The surface that this minibinder covers, on a DUF1311 domain-containing protein from Pseudomonadota, is built from helices and mixes charged and polar side chains with aromatic and aliphatic ones. Nothing here has been tested in an assay: the structures, like the effects on binding, are a model's predictions.

Target sequence: MRFQTFFILAIGFAGVTQPVLAQDCSSLDQAGMNQCAGESYAKADSELNAQYRELRQRLSGDKEGLGRLTTAQRNWIAFRDAECDFATAGVAGGSIFPTVQANCLETITRSRIDDFNTYLTCEEGDLSCPVPPAG

Starting binder: DEEDIEVSEEMVEMPEDFYNQMMEMLRKNPNAKEQLSIVIAEMLAFIEMMLEIAEEEEEDDDDDDDEDEIEDLYIMLLQLQTQLKWLQSQAQ

This is the structural model for those sequences.
Amino acid sequence: MRFQTFFILAIGFAGVTQPVLAQDCSSLDQAGMNQCAGESYAKADSELNAQYRELRQRLSGDKEGLGRLTTAQRNWIAFRDAECDFATAGVAGGSIFPTVQANCLETITRSRIDDFNTYLTCEEGDLSCPVPPAG
Amino acid sequence: DEEDIEVSEEMVEMPEDFYNQMMEMLRKNPNAKEQLSIVIAEMLAFIEMMLEIAEEEEEDDDDDDDEDEIEDLYIMLLQLQTQLKWLQSQAQ
Repeated sequence: MRFQTFFILAIGFAGVTQPVLAQDCSSLDQAGMNQCAGESYAKADSELNAQYRELRQRLSGDKEGLGRLTTAQRNWIAFRDAECDFATAGVAGGSIFPTVQANCLETITRSRIDDFNTYLTCEEGDLSCPVPPAG
Repeated sequence: DEEDIEVSEEMVEMPEDFYNQMMEMLRKNPNAKEQLSIVIAEMLAFIEMMLEIAEEEEEDDDDDDDEDEIEDLYIMLLQLQTQLKWLQSQAQ
């Protein structure tokens, strides 16, 4: 299979760092608002994925716990995507749709970040915690 | 052949810089939208193939440790798929 060809074209200059300056998304033109909302969603998605990997690491060797986490996360992704499709249907095809869609995706993703943070910061001895402490 | 689903975590964790570079290119050069749309469509087709392979591997109970890594990859591919579909809507 030719996996390397596609990824080299897509990722070739990922090493260039550009600082993100704080911008008020609402003061930008429509293309700028779309980009600002998309960046915020991508950042939330990256934060969630890092938390998910930490949860999996803490559950290392707990096959049933890993299965429960994976099932929950798979269903959550399906819910987030479907909910945002439903919630934004009224603006589908309009110029504001990408901003509204990205805002919806981010909002639901940040709620999941809060859930995962709760699991990752349980006090020692909390029997209701679904994962062991960091060690 | 069993190495077909070997995907590095760096590849699944589409860098934020890639997303920002694609959006900047779309803003600066509207004529790049068609080329970017083709690349995104190829990446989406690849992800769908990987998701199908990962689903078939989940039904194999003989290799539990590899199944856990396949499940993690599946979750990451679903997340990446959502991001690429959103980017595709920008390339129109």

The binder makes most of its contacts through its third helix, which runs from target R56 and T70, past I77 and R80, to N34 and P98. Each step mutates the parent sequence, the best design so far, and only a predicted improvement is carried forward.

The first step combines N20Q and T82I. Binder N20, in the first helix, rests against target E39, while T82, in the third, hydrogen-bonds to target R80 and D81 and touches L105. The pair is expected to hurt binding severely and is dropped. The mutant cannot be placed reliably on the target. Isoleucine lacks the hydroxyl that serves those charged partners, a plausible cause, although N20Q may share the blame.

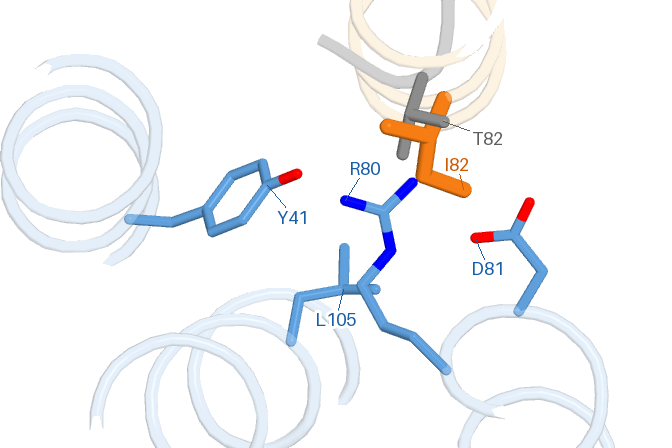
T82I, with the old side chain in gray, the new one in orange, and target Y41, R80, D81 and L105 in blue. In every panel, a dashed line is a polar contact in that particular model; the discussion ignores those that don't recur across predictions.

P15L comes with Q79N. Binder P15, in the first helix, has no lasting target contact, whereas Q79, in the third, hydrogen-bonds to target D45, N49 and R80 and touches I77. This variant is predicted to bind better and becomes the parent sequence. L15 also lacks a steady partner, and N79 keeps the bond to R80 while lying against D45. The binder shifts, its M23 gaining a backbone hydrogen bond with target Q35 as its Y19 leaves target G38 and E39. The shorter amide may let the helix seat differently, but neither mutation is tested alone.

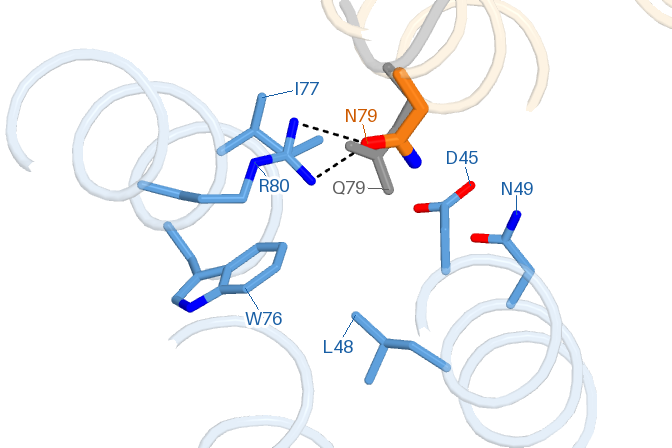
Q79N among target D45, N49, I77 and R80.

R27N and E42I alter a first-helix arginine that touches target Q35 and a second-helix glutamate that touches target F6. The result is predicted to bind worse and is set aside. N27 still reaches Q35, but I42 loses F6, and in the shifted pose binder M23 loses its backbone bond with Q35. Either loss could contribute.

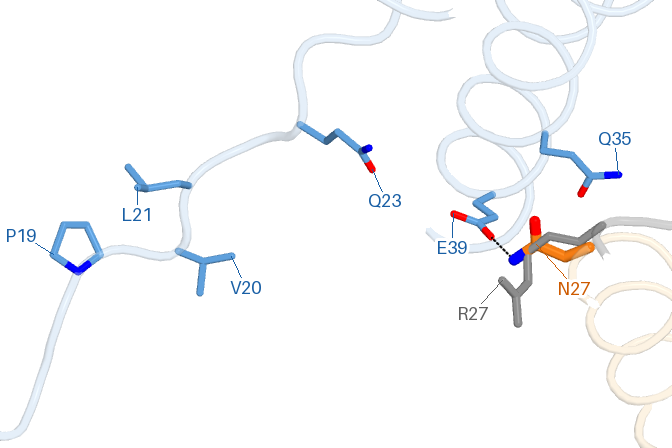
R27N with target residues including Q35 and E39.

D64S changes a binder loop residue that only grazes target K63. Predicted binding is about the same, so D64 stays. Serine forms a hydrogen bond to K63, perhaps merely replacing a loose charge attraction.

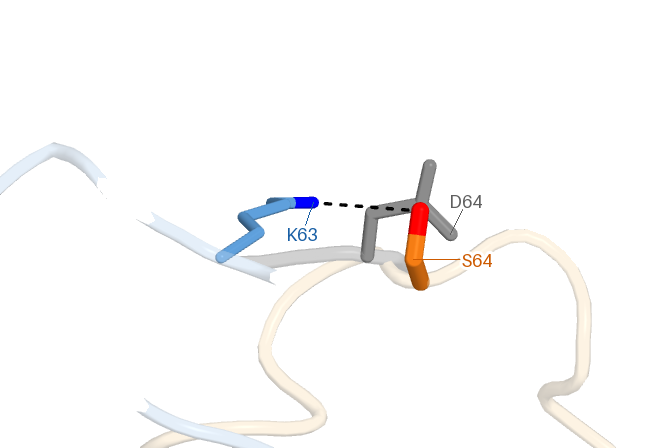
D64S beside target K63, with the old binder overlaid on the new pose.

M43G removes a second-helix side chain that has no regular partner on the target. It is expected neither to help nor to hurt, and is not kept. Glycine makes no steady contact either.

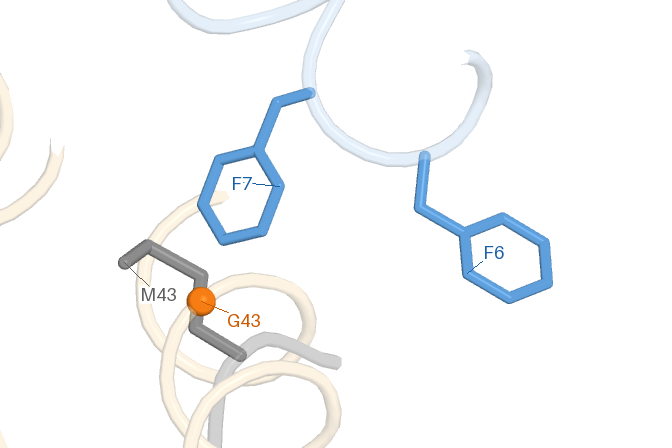
M43G near target F6 and F7.

Near the end of the third helix, Q90M replaces a glutamine lying against target N34 and P98. The mutation is expected to help and joins the parent sequence. Methionine keeps those neighbors and adds Q35, and as the pose adjusts, binder T82 settles against target R80. A flexible nonpolar chain probably suits the proline ring and the carbon stems of the nearby amides better than glutamine does.

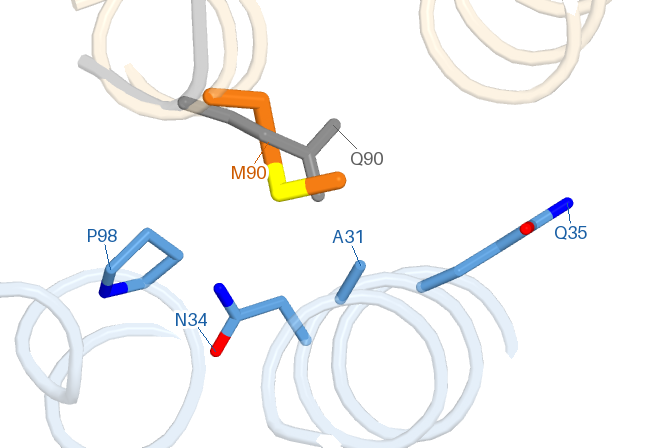
Q90M with target A31, N34, Q35 and P98.

Early in the same helix, D68V replaces an aspartate linked to target R56 by a backbone hydrogen bond. Predicted binding holds level, and the parent sequence stands. Valine meets target L66 instead, while binder T82 eases away from target R80, so gains and losses may cancel.

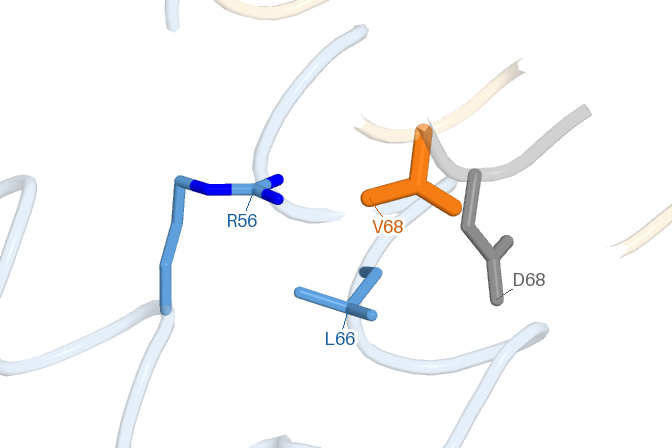
D68V with target R56 and L66.

D68N puts a neutral amide in place of that same partner of target R56. It is predicted to bind about as well as the parent sequence and is not adopted. Asparagine also trades R56 for L66, and binder D64 comes against target K63. The similar results suggest that position 68 is tolerant in this background.

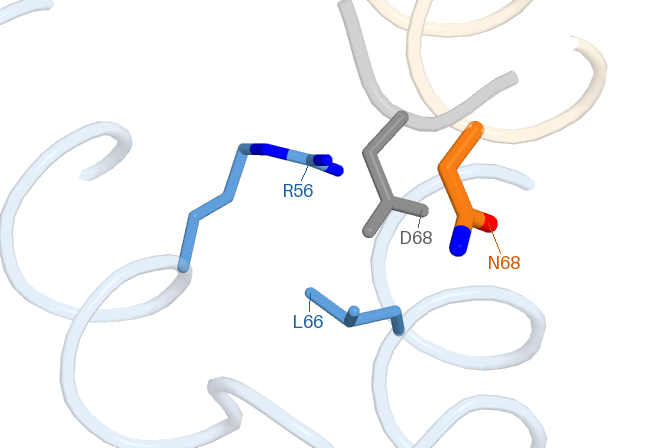
D68N with target R56 and L66.

L78W and W86I arrive together in the third helix. Binder L78 touches target I77, while W86 nestles among target N34, G38, P98, Q101 and A102 and hydrogen-bonds to the backbone of P98. Little change in binding is predicted, and neither mutation is retained. W78 spreads over target R74, I77 and A78 and hydrogen-bonds to D81. I86 loses the backbone bond but contacts target Y41, P98, A102 and L105. A large ring gained at one site may offset the ring lost at the other.

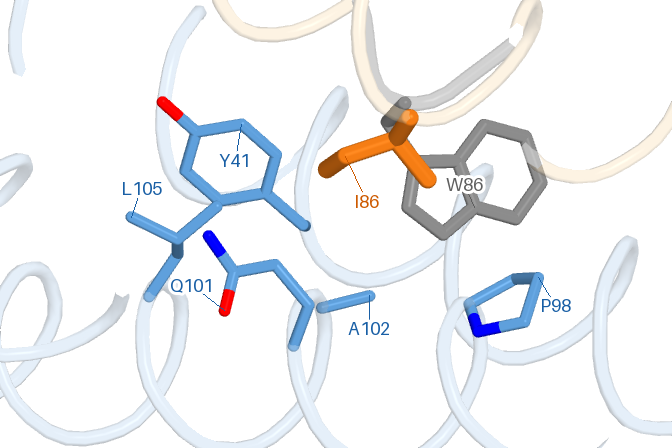
W86I among target Y41, P98, A102 and L105, with the old binder overlaid on the new pose.

D72L replaces a third-helix aspartate that leans on target R56. The mutant is predicted to bind better and takes over as the parent sequence. Leucine lies against target Y52 and R53. In the shifted pose, binder D68 forms a salt bridge with R56 and binder F46 touches target F3. The likely benefit is nonpolar cover for the tyrosine ring and the arginine's stem, while another aspartate attends to the charge of R56.

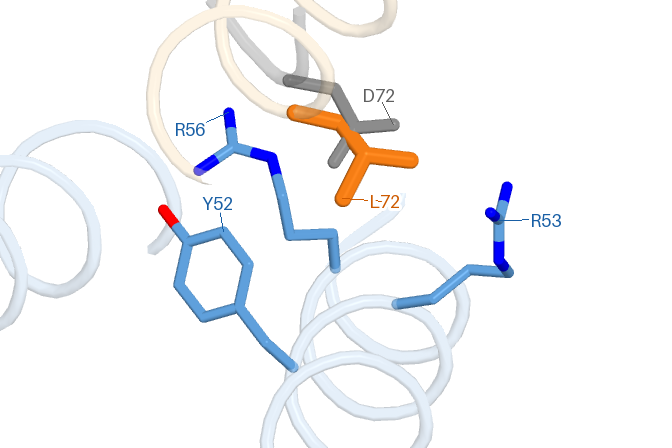
D72L with target Y52, R53 and R56, with the old binder overlaid on the new pose.

Further along the helix, Q83R changes a glutamine that touches target Y41 and hydrogen-bonds to D45. This is expected to help and is carried forward. Arginine extends over target Y41, A42 and D45 and forms a salt bridge with the aspartate, while binder N79 and T82 close against target I77 and R80, respectively. A complementary charge on a longer chain probably explains the gain.

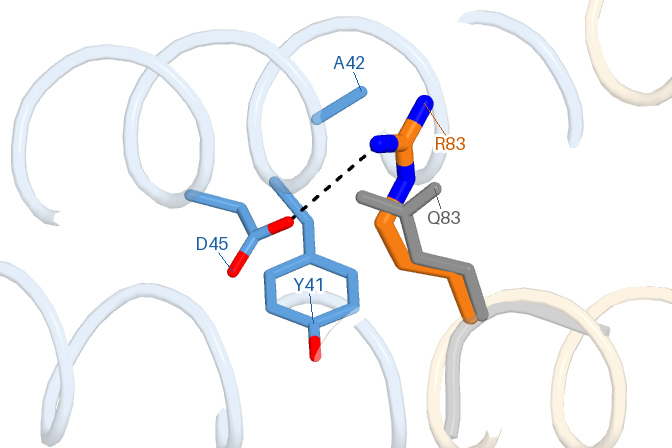
Q83R with target Y41, A42 and D45.

M76L, also in the third helix, exchanges a methionine that just brushes target N49 and R53. The modelled binding is essentially unchanged, and M76 remains. Leucine rests on N49, but a nonpolar chain may have little to offer that amide.

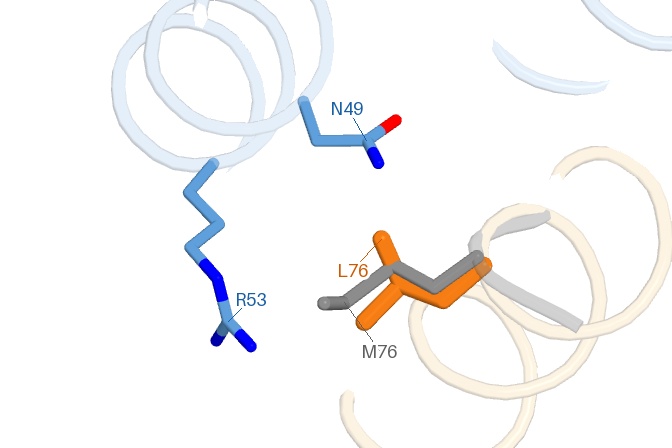
M76L beside target N49 and R53.

In the first helix, M14S shortens a side chain with no persistent target contact. It is expected to be neutral and is passed over. Serine likewise stays out of the interface.

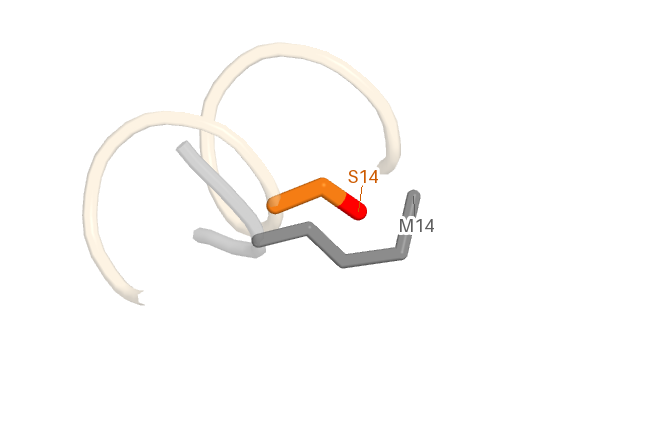
M14S, with no target residue close enough to draw.

A45G takes the methyl group from a second-helix residue that does not steadily engage the target. Binding is predicted to stay level, so the alanine stays. Glycine finds no partner, and its usual cost to helix stability is not evident in this outcome.

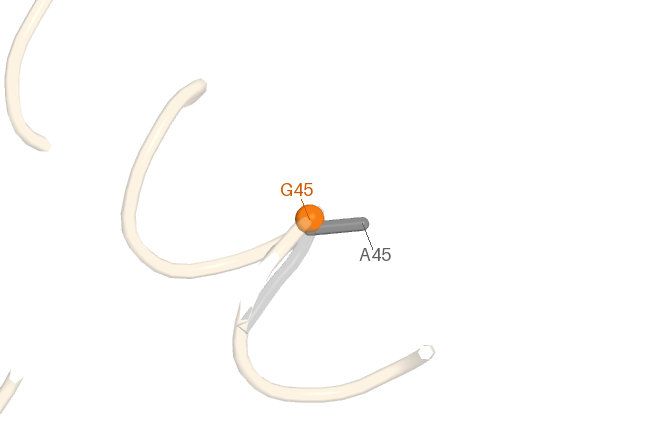
A45G, with the old binder overlaid on the new pose and no target residue nearby.

M22F introduces a ring at a first-helix position without stable target contacts. The variant is predicted to bind much as before and is not taken up. F22 gains no such contact, and a new one between binder V39 and target F6 apparently adds little.

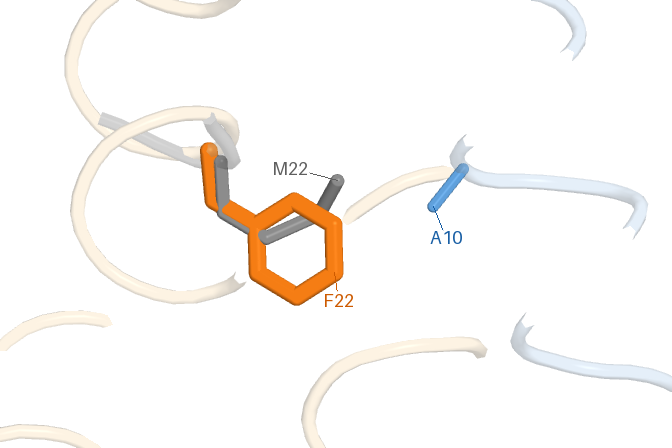
M22F near target A10, with the old binder overlaid on the new pose.

L77M alters a residue that lies in the third helix yet has no steady hold on the target. No appreciable effect on binding is expected, and leucine is retained. Methionine is equally unengaged, probably because this position points away from the binding face.

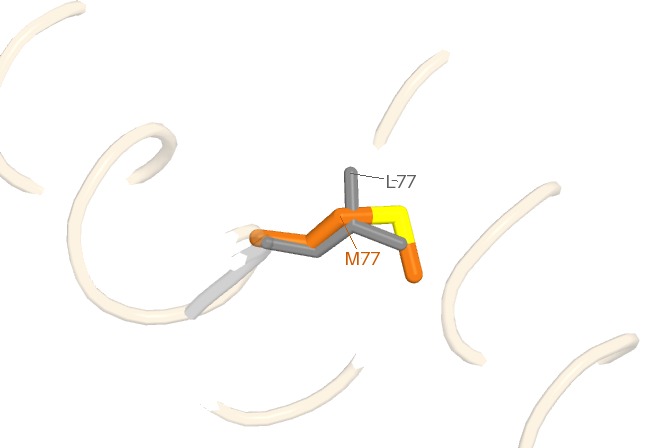
L77M, with the old binder overlaid on the new pose and no target residue nearby.

S37G trims a second-helix serine that lacks a consistent target partner. Predicted binding is unmoved, and the parent sequence stands. Glycine makes no lasting contact, so the interface seems to have nothing at stake here.

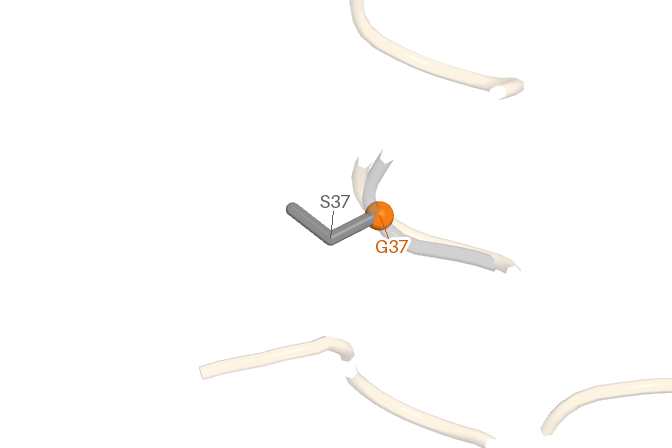
S37G, with no target residue close enough to draw.

The best design overall carries P15L, D72L, Q79N, Q83R and Q90M, and is predicted to bind far better than the starting binder.

Final binder: DEEDIEVSEEMVEMLEDFYNQMMEMLRKNPNAKEQLSIVIAEMLAFIEMMLEIAEEEEEDDDDDDDEDEIELLYIMLLNLQTRLKWLQSMAQ

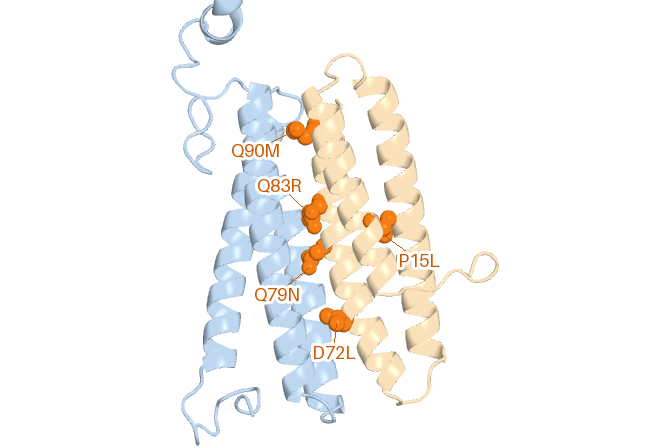
The final complex, with the target in pale blue, the binder in pale orange, and side chains that differ from the start as orange spheres.

The predictions favor a binder whose third helix matches the changing chemistry of this surface. Toward its ends they favor nonpolar side chains: leucine at 72 against target Y52, R53 and R56, and methionine at 90 against target N34, Q35 and P98. Between them, arginine at 83 pairs with target D45, while N79 and T82 supply compact hydrogen-bonding groups for target N49, R80 and D81, though the evidence for those two comes from paired mutations. Binder I75 and L78 cover target I77, W86 fits beside target P98 and A102, and the acidic E58, D68 and E71 answer target R74 and R56.

The combinations to avoid are N20Q with T82I, which removes the central hydroxyl, and R27N with E42I, which disturbs contacts of the flanking helices. Single mutations at positions without steady target contact are expected to gain little.